Mutating a nanobody against Peptoniphilus ZapA

The target was the cell division protein ZapA from Peptoniphilus, or possibly one domain of it. Its site was a mostly helical surface, where a methionine-rich patch lay among acidic side chains and a few lysines.

Target sequence: MAKFKFRDNTLKLDIEDKVYNIDISNFEQSEKLLTIAKDAMEIGDKGNSEKTVETMLMMIQDAIDTILGNGATEEIFKDRKVNLLDLLDLLAYITEEITEFRSNKLERIYSVNRKNELAD

Starting nanobody: QVQLVETGGGLVQAGGSLRLSCAASGNIFNVKIYGWYRQAPGKQRELVAAIRKGGFAVYADSVQGRFTISRDNAKNAVYLQMNSLTPEDTAVYFCNALEKVNEELLEFEEYWGQGTQVTVSS

Predicted complex (target, then binder):
């Protein structure tokens, strides 16, 4: 008997033993979050900004809070000094997880499209 | 237009205290980061302290333990409590704000105050 159920659009991330939920309801939403993460990593990579290092780290923290929810970086770093390498590592993790989640949701569509192309 | 207005500067004896205030006027809604900067004659402007909307703050090494930054989000204001002042703290102090107009973008609008003079006499 064939069954169909809609899949959960919530990505759950366990970061320092706390679960953060990211609503990835569609492709446009996932692209917005990936763009935020990319821009934050570019802030960290350039190093020649007119901003101080401290301000740069705060801007990156704001980006992560935008993705994970208000207050997320304060919670994640409550027992740890904020530093660039940890922020970049966290951004890379978030990026990888969003990308994988989106890829898994599209797997069926890719399979159907490949069959249609071969039928031509 | 958004304007930042500093108050509380002046002349004080070494060892004294001052409290700087900076209020934002106009249509400012979502300041993520306030900062206090200072510039002494012949020197580059330097960060003194910065504070995130959630209250996390950082300080320059030269003021750690003597200065305290705080913010009142309801009033769109930031403060700098300056204790144990020395002549080396003499400078023009500038308020800075980084506002996020669109929460879905990593894009900040930057505002600066005109500065307030702090002079610490020996």

The structures and binding outcomes here were all computed, and none was measured in an experiment. Residues are numbered sequentially along each chain, without an antibody numbering scheme.

In the starting model, the nanobody gathered Ile33, Ala50, Arg52, Phe56 and Val58 around target Met58, while its CDR3 reached from target Lys32 to target Lys51. Each trial mutated the best design so far, called the parent, and was compared with it.

1. R52S ranked far worse than the parent. In CDR2, Arg52 had lain against target Met58 and Gln61, formed a salt bridge with Asp65 and hydrogen-bonded to Thr73. Serine was probably too short to replace those interactions, although the variant could not be placed reliably enough to read its contacts.

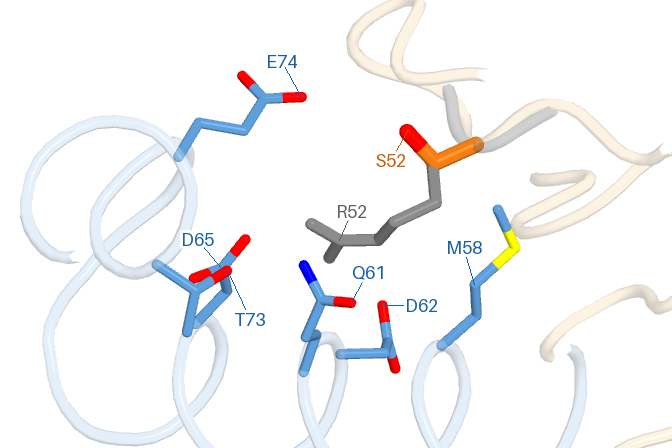
R52S is overlaid on the parent's pose near target Met58, Gln61, Asp65 and Thr73, with the old side chain gray, the new one orange and target residues blue. The close-ups each come from a single predicted structure, whose polar contacts are dashed; the discussion ignores those that don't recur across predictions.

2. I33L/E104Y left predicted binding about unchanged and was not kept. In CDR1, Leu33 still touched target Met58 but exchanged Met59 for Glu54. In CDR3, Tyr104 gave up the glutamate's salt bridge to target Lys32 and only grazed Ile36. That bridge seemed dispensable, though new hydrogen bonds elsewhere may have compensated.

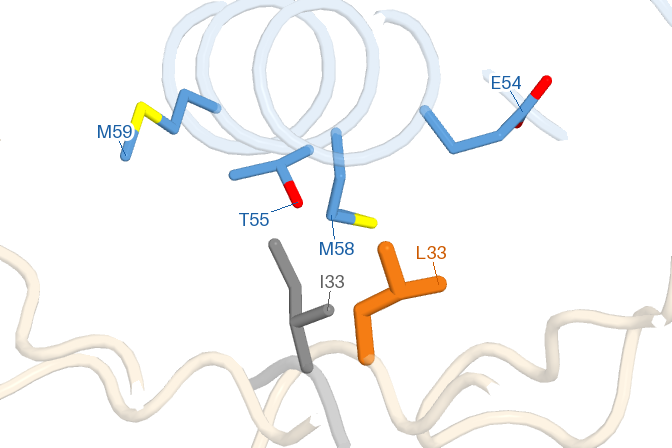
I33L is shown with target Glu54, Thr55, Met58 and Met59.

3. L105R improved predicted binding and became the parent. Leu105 in CDR3 had made no lasting contact, whereas arginine rested on target Thr35 and formed a salt bridge with Asp39. The backbone of binder Leu106 also gained a hydrogen bond to Asp39. A long, positive side chain apparently put an idle position to use beside an acidic residue.

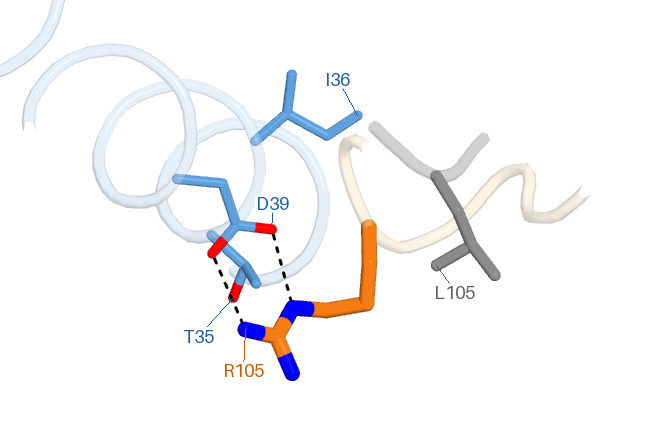
L105R is shown with target Thr35, Ile36 and Asp39.

4. With K32R/F108Y, predicted affinity rose, and both mutations were carried forward. Binder Arg32 preserved the lysine's packing and salt bridge with target Asp62. Tyr108 kept an aromatic ring on target Met59 and added a hydrogen bond to Asp62, while binder Lys100 lost its bridge to that aspartate. The polar network around Asp62 may have fitted better, but neither mutation was tested alone.

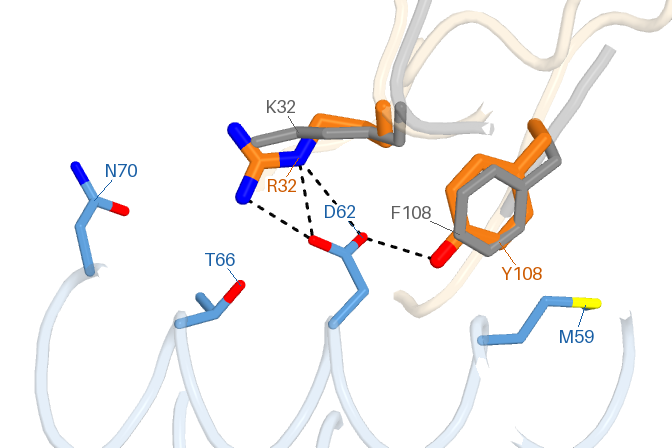
K32R/F108Y is shown with target Met59, Asp62, Thr66 and Asn70.

5. E104L/Y108L was expected to hurt binding severely. Binder Glu104 had lain against target Lys32, near the like-charged Glu28, and leucine barely reached the surface. Leu108 still touched target Met59 but could not hydrogen-bond to Asp62, and other packing on the methionines fell away. Since position 104 had already tolerated a change, losing the tyrosine was the likelier cause.

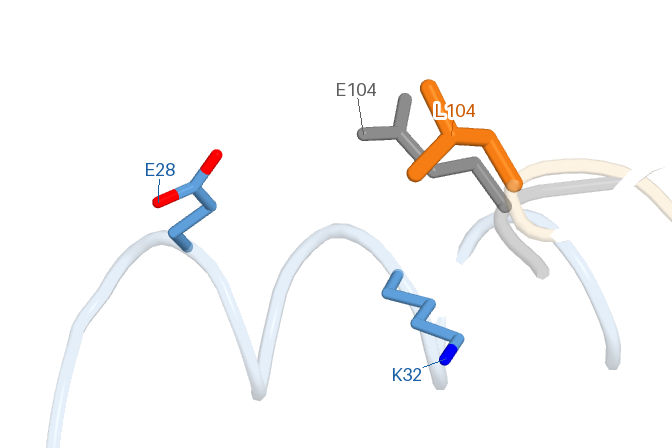
E104L is shown with target Glu28 and Lys32.

6. A50S/L106A ranked about level with the parent, which stayed in place. Binder Ser50 touched target Met58 just as alanine had. Ala106 retained the backbone hydrogen bond and packing with target Asp39 but lost the leucine's contacts with Ala40, Ile43 and Ala63. Either that hydrophobic packing contributed less than its appearance suggested, or gains elsewhere offset it.

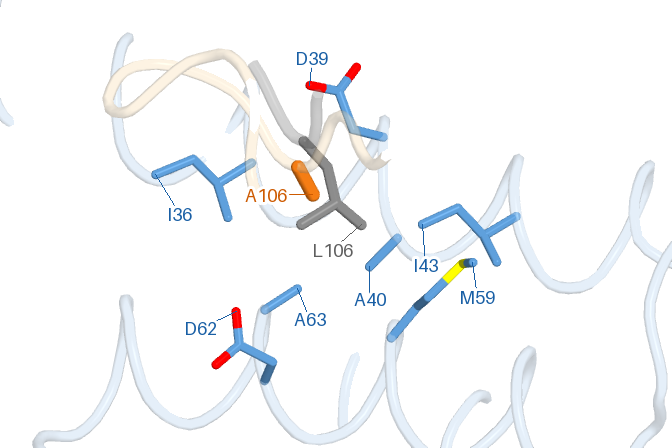
L106A is shown with target Asp39, Ala40, Ile43 and Ala63.

7. R52T reduced predicted binding. Threonine maintained contact with target Met58 but lost the arginine's links to Gln61, Asp65 and Thr73. Binder Phe56 moved from target Met58 to Gln61 and Val82, without making up the deficit. As with serine, a short hydroxyl side chain seemed a poor substitute for the reach and charge of arginine.

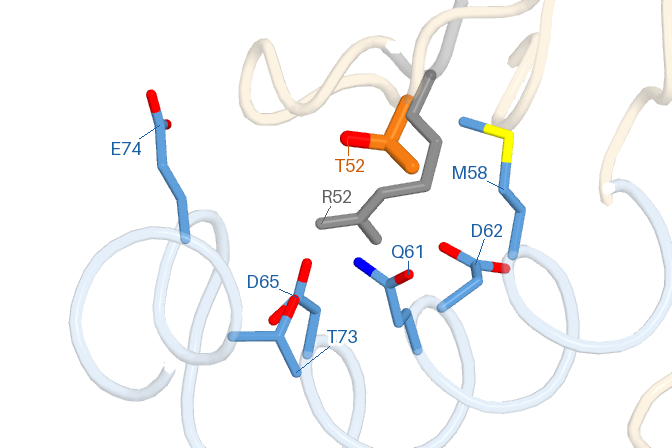
R52T is shown with target Met58, Gln61, Asp65 and Thr73.

8. Predicted affinity fell sharply with Y108E/E110Y. In the parent, Tyr108 had engaged target Met59 and Asp62, and Glu110 had paired with target Lys51. The variant had no trustworthy pose, so its contacts were unknown. Placing a carboxylate near Asp62 and removing the partner of Lys51 could each have been costly.

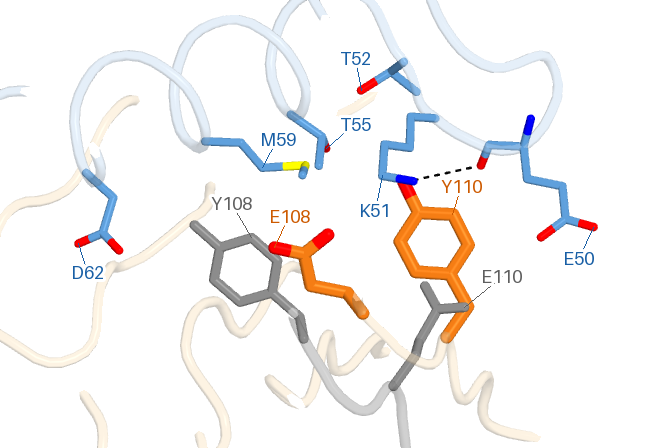
Y108E/E110Y is shown with target Lys51, Thr55, Met59 and Asp62.

9. L106R was predicted to weaken binding greatly. The arginine stayed against target Asp39 and found a salt bridge with Glu42, but lost the backbone hydrogen bond and the packing on Ala40, Ile43 and Ala63. Alanine had shed the same packing at little apparent cost. The damage therefore more likely came from a bulky charged group disturbing the loop, consistent with binder Lys100 also losing its hydrogen bond to target Thr66.

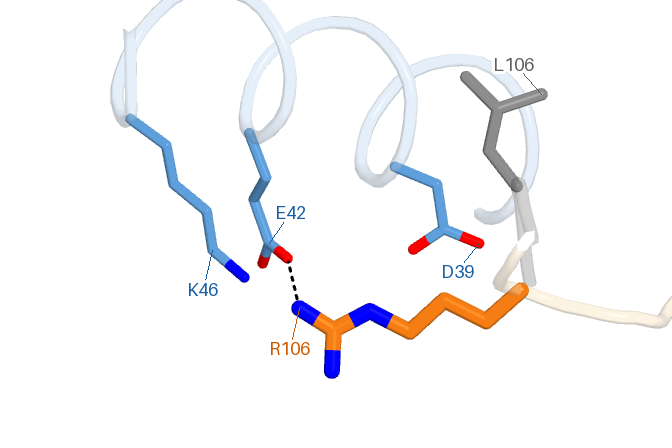
L106R is shown with target Asp39, Glu42 and Lys46, with the parent overlaid on the variant's pose.

10. V58M/Y108A ranked much worse. Binder Val58 had touched target Glu54 and Met58, and its replacement reached only the latter. Ala108 made no persistent contact, abandoning the tyrosine's interactions with target Met59 and Asp62. This again suggested that position 108 needed its ring, although the CDR2 mutation could have shared the blame.

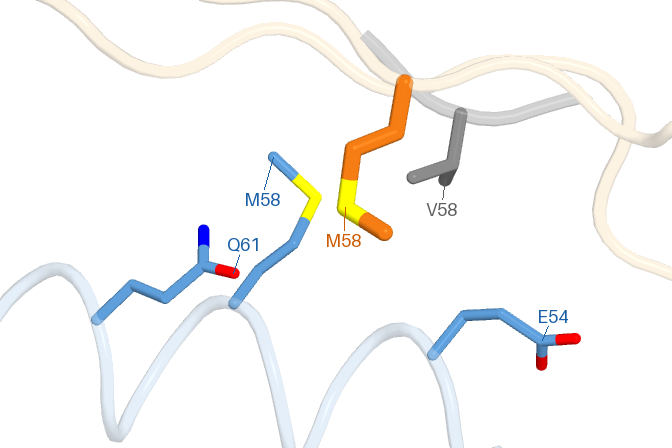
V58M in the binder is shown with target Glu54, Met58 and Gln61.

11. A50V/I51F made no appreciable difference to predicted binding and was set aside. Binder Val50 kept contact with target Met58 and extended to Glu54, while residue 51 only brushed Met58 before and after. Position 50 thus seemed to accept several small side chains, and position 51 had little direct part in the interface.

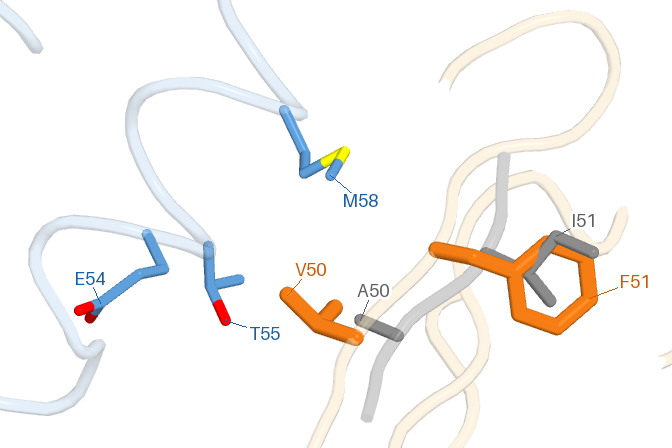
A50V/I51F is shown with target Glu54, Thr55 and Met58.

12. R32E/R52Y greatly reduced predicted binding. Binder Glu32 replaced a salt bridge to target Asp62 with a close approach of like charges. Tyr52 lay on target Met58 and Gln61 and hydrogen-bonded to the Met58 backbone, but lost Asp65 and Thr73, and the whole pose shifted. Removing positive charge while adding negative charge probably suited this acidic surface badly.

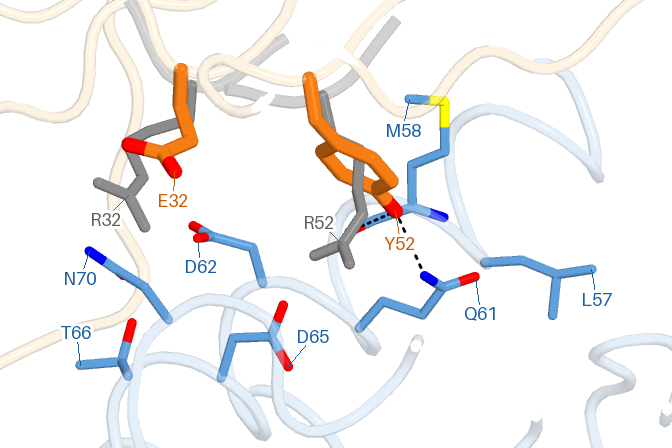
R32E/R52Y is shown with target Met58, Gln61, Asp62 and Asp65.

13. G54T/K100R was predicted to strengthen binding and became the parent. Binder Gly54 had scarcely reached target Glu74, whereas threonine packed against it and made a hydrogen bond. Binder Arg52 gained a salt bridge to the same glutamate. Arg100 kept the lysine's hydrogen bond to target Thr66 and restored the bridge to Asp62. Both mutations plausibly helped by engaging carboxylates, but their shares could not be separated.

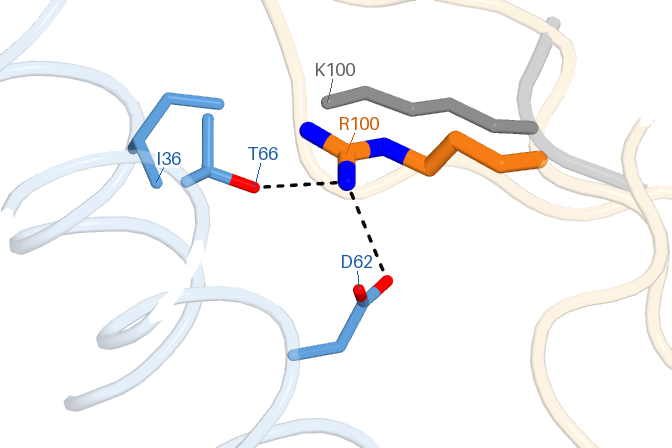
K100R is shown with target Ile36, Asp62 and Thr66.

14. With R52F/L106M, predicted affinity fell. Phe52 preserved packing on target Met58 and Gln61 but none of the arginine's polar interactions, and binder Thr54 lost its hydrogen bond to target Glu74. Met106 held the backbone bond to target Asp39 while trading Ala40 and Ile43 for Ile36 and Asp62. Given the earlier results at position 52, the missing arginine was the more probable cause.

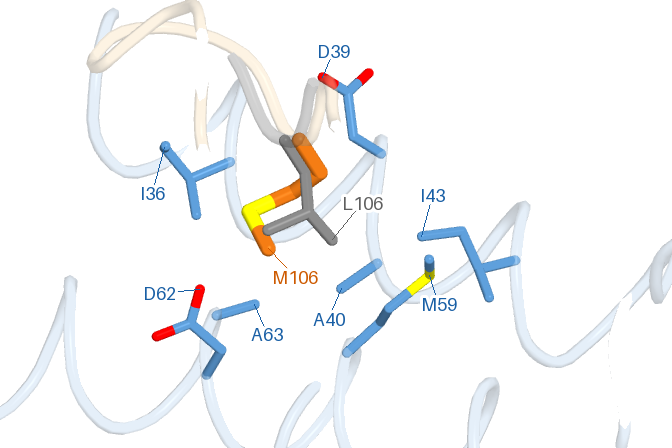
L106M is shown with target Ile36, Asp39, Ala40, Ile43, Asp62 and Ala63.

15. R32K/Y108F left predicted binding essentially unchanged, so the parent was retained. Binder Lys32 still formed a salt bridge with target Asp62, and Phe108 rested on Met59 and Asp62 without the hydrogen bond. This reversed the mutations of trial 4 without clearly undoing their benefit. Perhaps binder Arg100, now engaging Asp62, had made the hydroxyl redundant, but the contacts did not settle the matter.

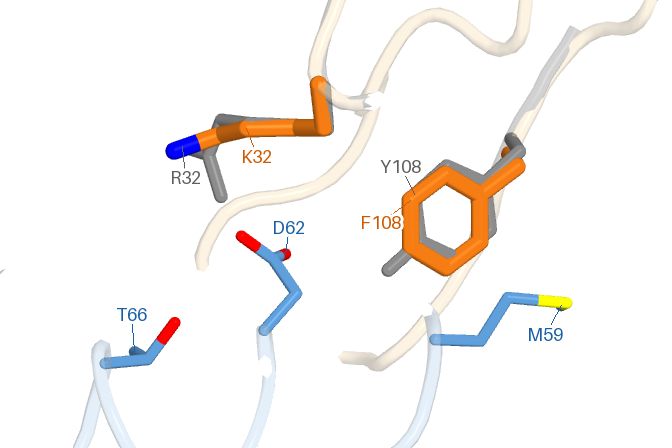
R32K/Y108F is shown with target Met59, Asp62 and Thr66.

16. A57L/E104Q ranked about the same as the parent and was not adopted. Binder residue 57 only skimmed target Met58, whether alanine or leucine. Gln104 stayed against target Lys32 without the salt bridge, again suggesting that this charge pair added little.

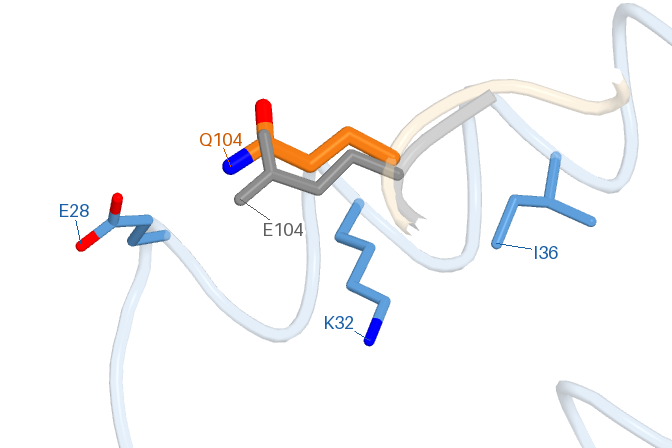
E104Q is shown with target Glu28, Lys32 and Ile36.

The best design came from trial 13. It carried K32R/G54T/K100R/L105R/F108Y, ranked far better than the starting nanobody and had a confidently predicted interface.

Final nanobody: QVQLVETGGGLVQAGGSLRLSCAASGNIFNVRIYGWYRQAPGKQRELVAAIRKTGFAVYADSVQGRFTISRDNAKNAVYLQMNSLTPEDTAVYFCNALERVNEERLEYEEYWGQGTQVTVSS

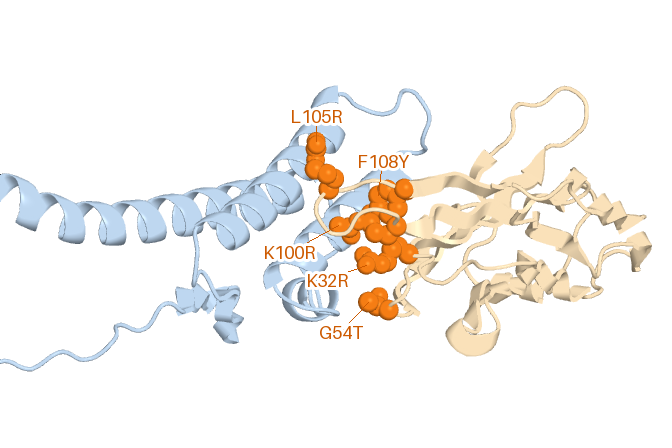
The final complex is shown with the target pale blue, the binder pale orange and the side chains that differ from the start as orange spheres.

Overall, the predictions favored a binder that covered target Met58 and Met59 and met the surrounding carboxylates with positive charges and hydrogen-bond donors. Binder Arg52 was the clearest requirement, reaching target Asp65, Thr73 and Glu74, and every variant that replaced it ranked worse. An aromatic residue at binder position 108, tyrosine or phenylalanine, also appeared important, although it was never changed alone. The favored binder placed Arg105 against target Asp39, arginine or lysine at 32 against Asp62, and the jointly introduced Thr54 and Arg100 against Glu74 and Asp62, respectively.

Binder positions 33, 50, 51, 57 and 104 accepted substitutions without clear gain. At 106, the backbone hydrogen bond to target Asp39 seemed to matter more than hydrophobic bulk. The predictions argued against arginine at 106, short or aromatic replacements at 52, removing the ring at 108, and acidic side chains facing target Asp62.